Engineer: The target is a putative transcriptional regulator from Sporocytophaga: MAIKPDERIKQIEKMAKALGDKNRLVILQTIAEKGCVNCTEFTEVINLAQPSVSHHIKILVDSGLINSDKEGRFVKLCINRENIEEFNAFLNDINKF

The starting nanobody, numbered sequentially like the target, is: QVQLVESGGGLVQAGGSLKVSCAASGRTSSIIHIAWFRQAPGKEREFVSGILFDVITLYADSVKGRFTISRDNTKNTVSLQMDSLKPEDTAVYYCAAMVEPRDDVEDPENFGYWGQGTQVTVSS

This is the structural model for those sequences.
Amino acid sequence: MAIKPDERIKQIEKMAKALGDKNRLVILQTIAEKGCVNCTEFTEVINLAQPSVSHHIKILVDSGLINSDKEGRFVKLCINRENIEEFNAFLNDINKF
Amino acid sequence: QVQLVESGGGLVQAGGSLKVSCAASGRTSSIIHIAWFRQAPGKEREFVSGILFDVITLYADSVKGRFTISRDNTKNTVSLQMDSLKPEDTAVYYCAAMVEPRDDVEDPENFGYWGQGTQVTVSS
């Protein structure tokens, strides 16, 4: 289903706000380098106090920049490539001139 | 250093609904995963539902579509709305918290803090 124009801007806004933090940029880069990460792998590579970890993950998941995938009793966090592509397309539209 | 207190259990007829709640106190900011387990007489505790990283909701296959987990951050509570209840759902329901990261998010041995449990009984 195609996203309405105002829903596209709201989704772009969420992603942009999520990207506006140094810790979340490092988190995204770390996940991308590993492909997907499980719970222990994720918490080991993020050198932050626990309240900050959950806070940042919530923002990243709510923005759609990362998604969760349940494989049996395990959860993996992965880059949401489709949403990244939508953000890139938005920026490319601005940059066409 | 986390305390968990369940409430809301009771007796209900099959097809009915109940809501159980878990109040967390103490070092609640250290909680990675808060979950509901249940234990019927003569059976092992089994995972029911949970919230990982305060955002990812998880459900056992046996309760998907019937149970809904939610969190109220202003009250430090996690609630499990149980609809379309069956006699097979009869159990003591426990709230549990994981504070050390573990990969198996459904293994009761990976949860360091437990409530006392609340009885849910579903009659035919």

Analyst: Every structure and binding effect here is a computed prediction, not an experimental measurement.

Engineer: The first design changes the binder's leucine 52 to histidine, leucine 58 to histidine and aspartate 104 to glutamate. What happens?

Analyst: On the target, Leu52 touches Cys39 and Val75, Leu58 touches Lys70 and Val75, and Asp104 meets Phe74 and forms a salt bridge with Arg73. The design ranks far lower, with no reliable binding arrangement. Polar rings may suit the surface around Val75 poorly, but no single change can be blamed. The starting design remains the template.

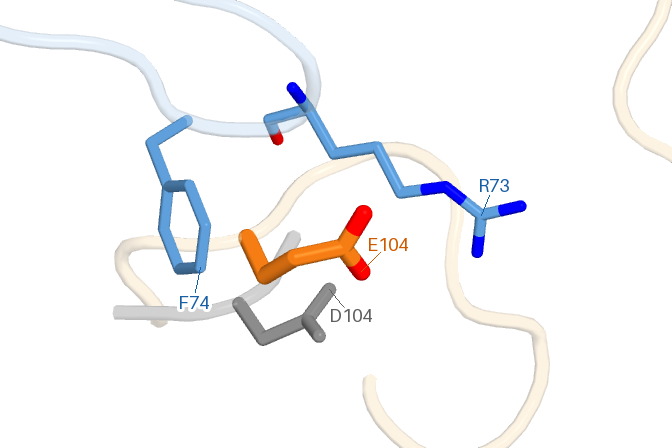
Aspartate 104 to glutamate beside target Arg73 and Phe74, with the old side chain gray, the new one orange and target residues blue. Only one of the repeated predictions is pictured each time, with dashes for its possible hydrogen bonds; the text counts only contacts that most of the models share.

Engineer: What about glutamate 100 to arginine, in CDR3?

Analyst: The binder's Glu100 makes no lasting contact, and the ranking is essentially unchanged. Arginine also stays clear of the target, which probably explains why reversing the charge matters so little.

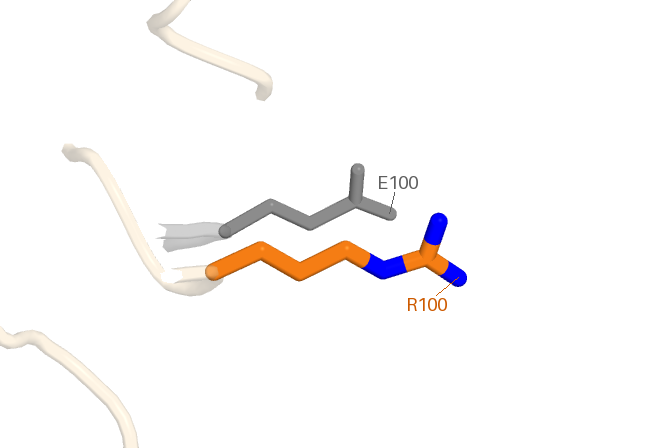
Glutamate 100 to arginine, with no target residue close enough to show.

Engineer: And its neighbour, proline 101 to isoleucine?

Analyst: Pro101 rests against the target's Thr40 and Thr43. This design ranks higher and becomes the template. Ile101 reaches target Cys39, Thr40, Gln50 and Val53, so the branched hydrocarbon probably fills this partly nonpolar patch better than proline's compact ring. Elsewhere, binder Asp54, Ile56 and Val105 pick up target Lys58, Val61 and Val75 respectively, while binder Leu52 leaves Cys39.

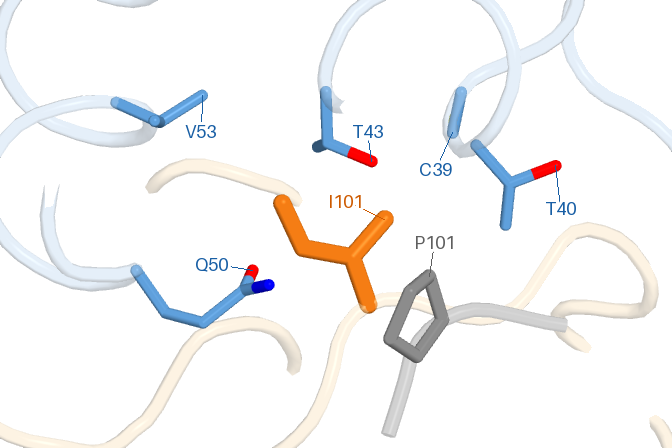
Proline 101 to isoleucine among target Cys39, Thr40, Thr43, Gln50 and Val53.

Engineer: How do isoleucine 56 to asparagine, isoleucine 101 to glutamine and aspartate 103 to glutamine fare together?

Analyst: Ile56 touches target Val61 and Ser68, and Ile101 fills the patch just described. Asp103 lies against target Asn38, Thr40 and Phe74, hydrogen bonding to Thr40's side chain and the backbone of Cys39 and Thr40. The design ranks far lower and cannot be placed dependably on the target. Losing nonpolar packing and disturbing those hydrogen bonds could both contribute.

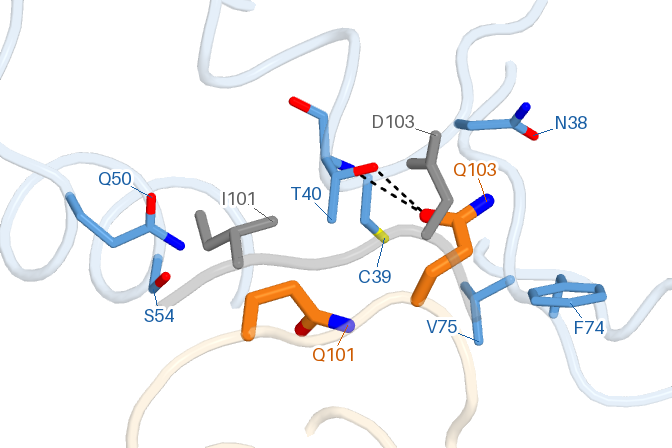
Aspartate 103 to glutamine and isoleucine 101 to glutamine, near target Asn38, Cys39, Thr40, Gln50 and Phe74.

Engineer: What does leucine 58 to asparagine do alone?

Analyst: The binder's Leu58 sits against target Lys70 and Val75. With asparagine, the design ranks lower. Asn58 only grazes those residues, suggesting that a polar amide is a poor substitute for leucine against valine and the hydrocarbon stem of lysine.

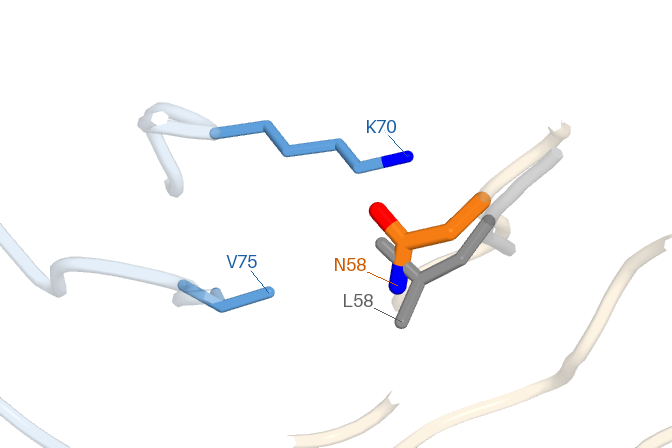
Leucine 58 to asparagine beside target Lys70 and Val75.

Engineer: Take phenylalanine 53 to histidine, aspartate 103 to alanine and aspartate 104 to glutamate.

Analyst: In the template, Phe53 touches target Cys39, Ser54 and Ile57, Asp103 bonds to Cys39 and Thr40, and Asp104 pairs with Arg73. The combination ranks lower. His53 keeps its neighbours and adds a hydrogen bond to Ser54, and Glu104 retains the salt bridge, but Ala103 touches only Phe74. The missing aspartate hydrogen bonds are a plausible cost, though that change is not isolated.

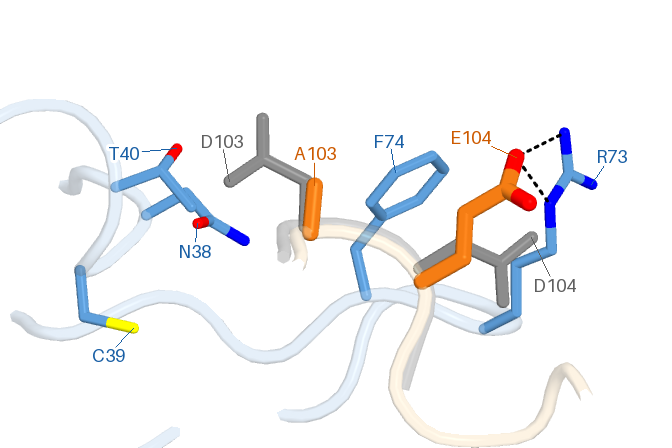
Aspartate 103 to alanine and aspartate 104 to glutamate, with target Asn38, Cys39, Thr40, Arg73 and Phe74.

Engineer: In CDR2, what about leucine 52 to proline, phenylalanine 53 to valine and leucine 58 to tyrosine?

Analyst: Both leucines touch target Val75, Leu58 also meets Lys70, and Phe53 covers Cys39, Ser54 and Ile57. This one ranks far lower, and no trustworthy complex emerges. Proline may distort the loop, valine may leave a gap and tyrosine may crowd its site, but their effects cannot be separated.

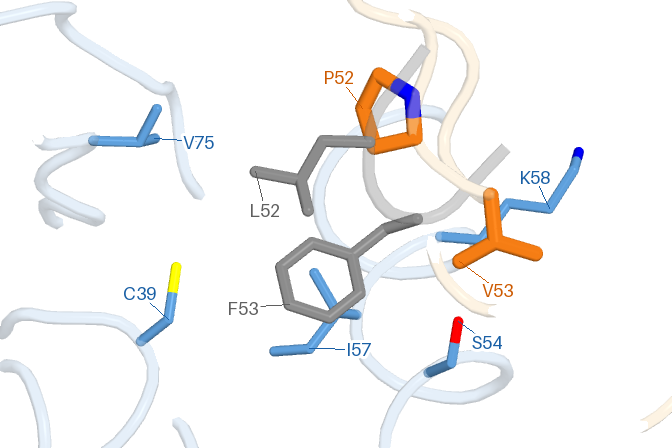
Phenylalanine 53 to valine and leucine 52 to proline, overlaid on the template's pose near target Cys39, Ser54, Ile57, Lys58 and Val75.

Engineer: Suppose we change serine 29 to phenylalanine, isoleucine 101 to threonine and valine 105 to tyrosine?

Analyst: Ser29 brushes target Pro51, and Ile101 spans Cys39, Thr40, Gln50 and Val53. Val105 touches target Val75 and shares a backbone hydrogen bond with Arg73. The result ranks lower. Phe29 settles against Pro51, Tyr105 adds hydrogen bonds to target Lys70 and Gly72, and Thr101 bonds to Gln50 but loses Val53. Binder Leu58 and Glu106 also give up their packing and salt bridge with Lys70, so the new bonds may not repay what they displace.

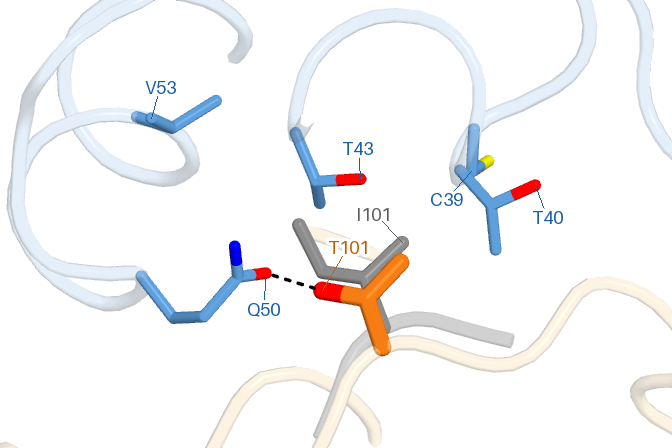
Isoleucine 101 to threonine, with target Cys39, Thr40, Thr43, Gln50 and Val53.

Engineer: And aspartate 104 to glutamate by itself?

Analyst: Asp104 touches target Arg73 and Phe74, with a salt bridge to the arginine. Despite keeping the charge, the design ranks lower. Glu104 retains only Phe74, and binder Leu58 and Val105 lose target Lys70 and Val75 respectively. Glutamate does make the bridge in an earlier combination, so the likely problem is how its extra length fits the loop against the target.

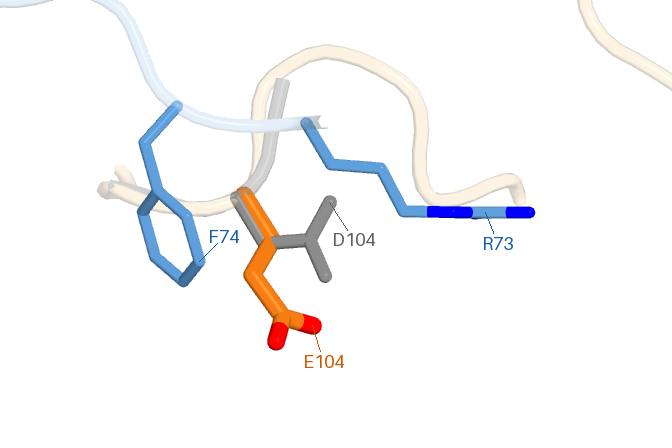
Aspartate 104 to glutamate next to target Arg73 and Phe74.

Engineer: Where does valine 55 to isoleucine land?

Analyst: Val55 lies against Lys58 and Val61 on a target helix. Isoleucine ranks higher, and this design takes over as the template. Ile55 keeps those contacts and extends to target Asp62, while binder Asp54 forms a salt bridge with Lys58. The extra carbon probably improves the loop's fit along the helix.

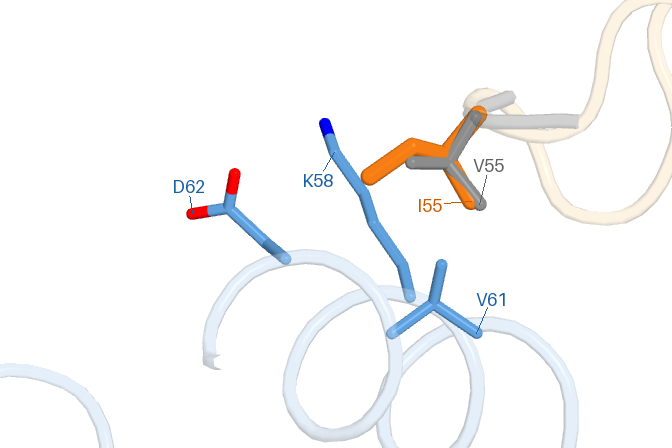
Valine 55 to isoleucine against target Lys58, Val61 and Asp62.

Engineer: What comes of asparagine 110 to aspartate?

Analyst: The binder's Asn110 has no persistent partner on the target. The ranking stays about level, and Asp110 finds no partner either. Binder Arg71 comes near the like-charged target Lys58, without an evident penalty.

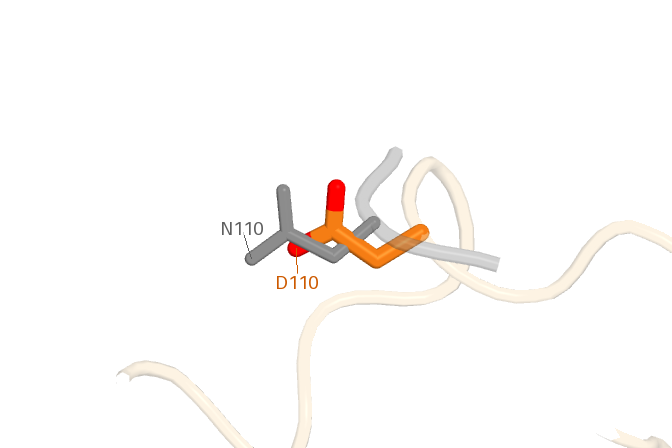
Asparagine 110 to aspartate, with no target residue near enough to draw.

Engineer: Does glutamate 100 to arginine behave differently on this template?

Analyst: Glu100 still sits outside the interface, and again the design ranks about the same. Arg100 makes no stable contact, so charge here seems to matter little.

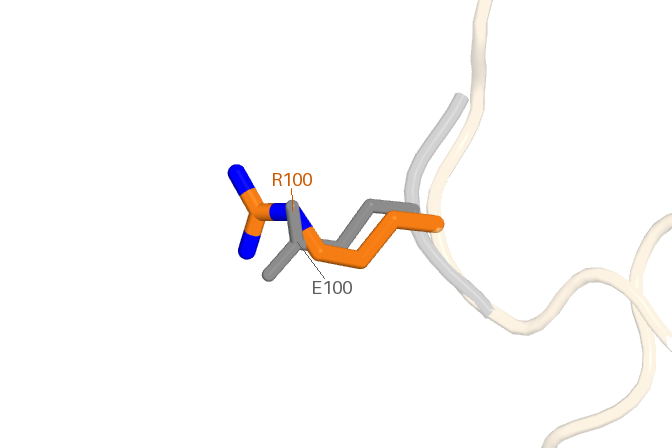
Glutamate 100 to arginine, without any target residue in drawing range.

Engineer: How about threonine 57 to proline?

Analyst: The binder's Thr57 lies between interface residues but does not engage the target. The design ranks roughly level with the template. Pro57 stays off the target too, and although binder Ile55 loses target Asp62, the loop appears to tolerate the rigid ring.

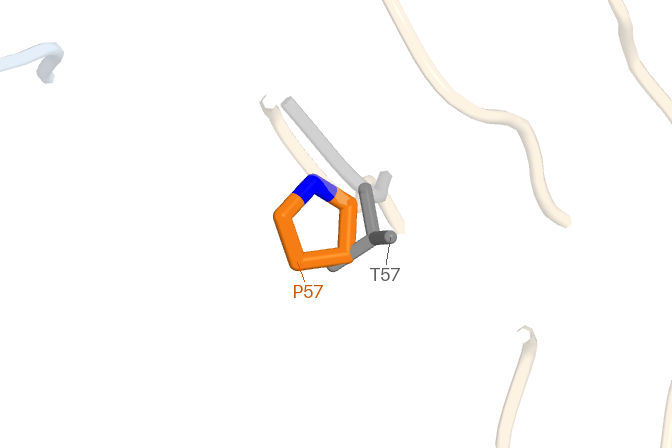
Threonine 57 to proline, with no target residue close enough to appear.

Engineer: Consider serine 30 to asparagine, histidine 33 to glutamine and glutamate 100 to arginine.

Analyst: None of these binder residues holds a contact in the template. There is no real change in rank. Asn30 and Gln33 remain off the target, and Arg100 only skims target Gln50, probably too lightly to matter.

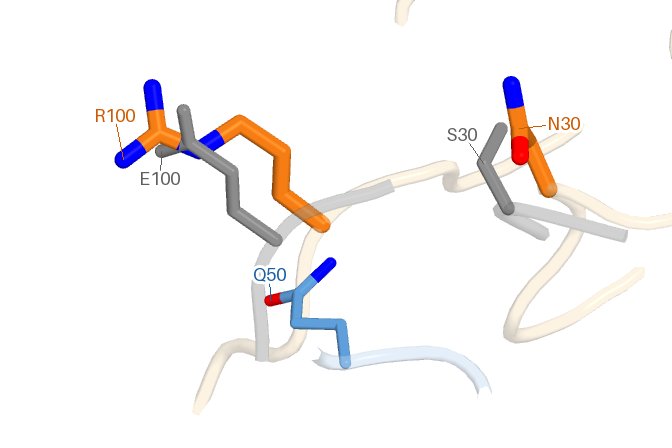
Glutamate 100 to arginine and serine 30 to asparagine, with target Gln50.

Engineer: What is the effect of leucine 52 to tryptophan?

Analyst: Leu52 touches target Val75. With tryptophan, the design ranks far lower, even though Trp52 reaches Cys39 and Leu77 as well. Binder Ile55 loses target Lys58, and binder Asp103 loses its hydrogen bond to the backbone of target Cys39. The bulky ring probably pushes both loops out of their preferred fit.

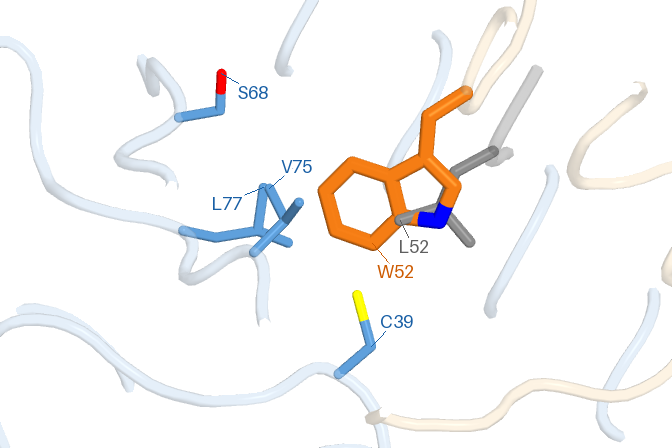
Leucine 52 to tryptophan among target Cys39, Ser68, Val75 and Leu77.

Engineer: And phenylalanine 53 to threonine?

Analyst: Phe53 lies across target Cys39, Ser54 and Ile57. The threonine design ranks lower. Thr53 keeps Ser54 and Ile57 but falls short of Cys39, and binder Ile55 slips from target Asp62. This site seems to favor a large nonpolar ring over a small polar group.

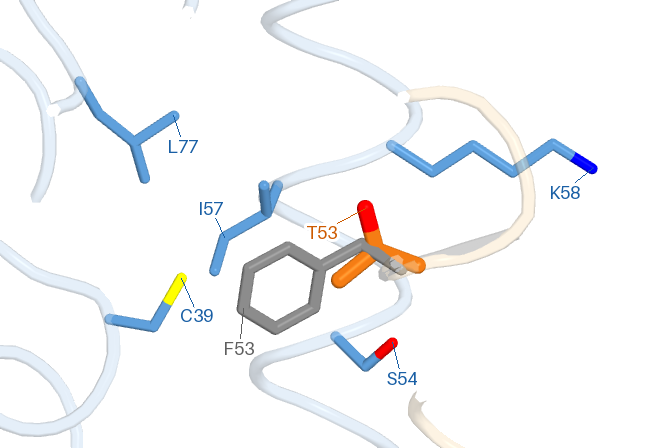
Phenylalanine 53 to threonine near target Cys39, Ser54, Ile57, Lys58 and Leu77.

Engineer: What about methionine 98 to arginine, glutamate 100 to arginine and glycine 112 to aspartate?

Analyst: These CDR3 residues all lack regular contact with the target. The design ranks on a par with the template, which is kept. Arg98 and Asp112 stay clear, and Arg100 brushes target Gln50. Binder Glu106 gains a salt bridge with target Arg73, while binder Arg71 approaches target Lys58, so attraction and repulsion may offset each other.

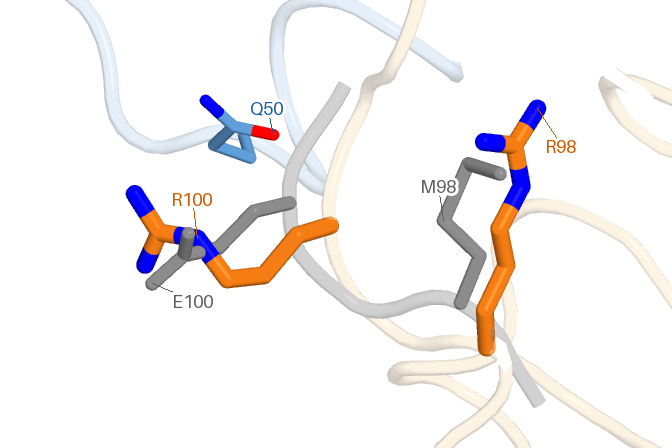
Glutamate 100 to arginine and methionine 98 to arginine, with target Gln50.

Engineer: And histidine 33 to glutamine, methionine 98 to arginine and glycine 112 to aspartate?

Analyst: Again, none of the old residues engages the target. This design ranks higher and becomes the template. The new residues make no lasting contact either, and the only addition is binder Glu106 resting against target Lys70. The contacts do not really explain the gain. An effect on loop shape is possible, but each change also appears in a design that ranks level, so none earns the credit alone.

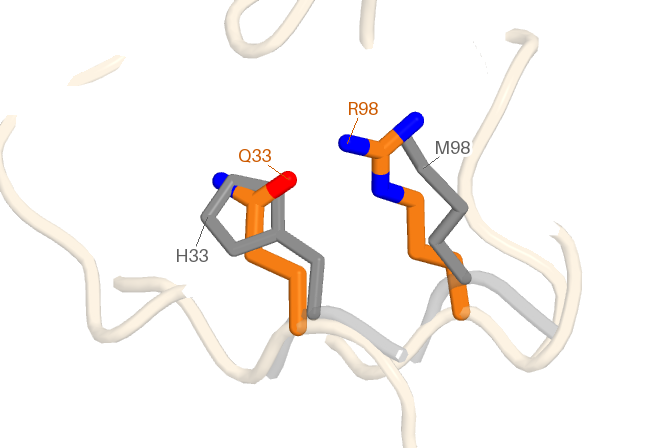
Histidine 33 to glutamine and methionine 98 to arginine, with no target residue close enough to include.

Engineer: Which design is best overall?

Analyst: That last one, which ranks far higher than the start and has a confidently predicted interface. It carries histidine 33 to glutamine, valine 55 to isoleucine, methionine 98 to arginine, proline 101 to isoleucine and glycine 112 to aspartate: QVQLVESGGGLVQAGGSLKVSCAASGRTSSIIQIAWFRQAPGKEREFVSGILFDIITLYADSVKGRFTISRDNTKNTVSLQMDSLKPEDTAVYYCAARVEIRDDVEDPENFDYWGQGTQVTVSS

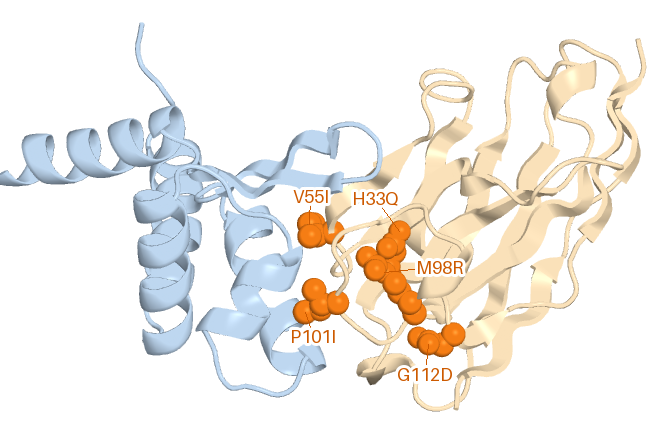
The final complex, with the target pale blue, the binder pale orange and the side chains that differ from the start as orange spheres.

Engineer: So what does this target want from a binder?

Analyst: The predictions favor well-fitted nonpolar side chains in CDR2: Leu52 and Leu58 against target Val75, Phe53 across Cys39, Ser54 and Ile57, and Ile55 and Ile56 around Val61. In CDR3, they favor Ile101 in the target patch lined by Cys39, Thr40, Gln50 and Val53.

Polar contacts complete the modelled interface. Binder Asp103 hydrogen bonds to target Cys39 and Thr40, and binder Val105 pairs its backbone with target Arg73. The binder's Asp54, Asp104 and Glu106 form salt bridges with the target's Lys58, Arg73 and Lys70 respectively.

The predictions argue against tryptophan's bulk at binder position 52, small polar residues at 53 or 58, and lengthening Asp104. Positions 57, 100 and 110 tolerate the changes tried. Added contacts appear to help only when the existing fit survives.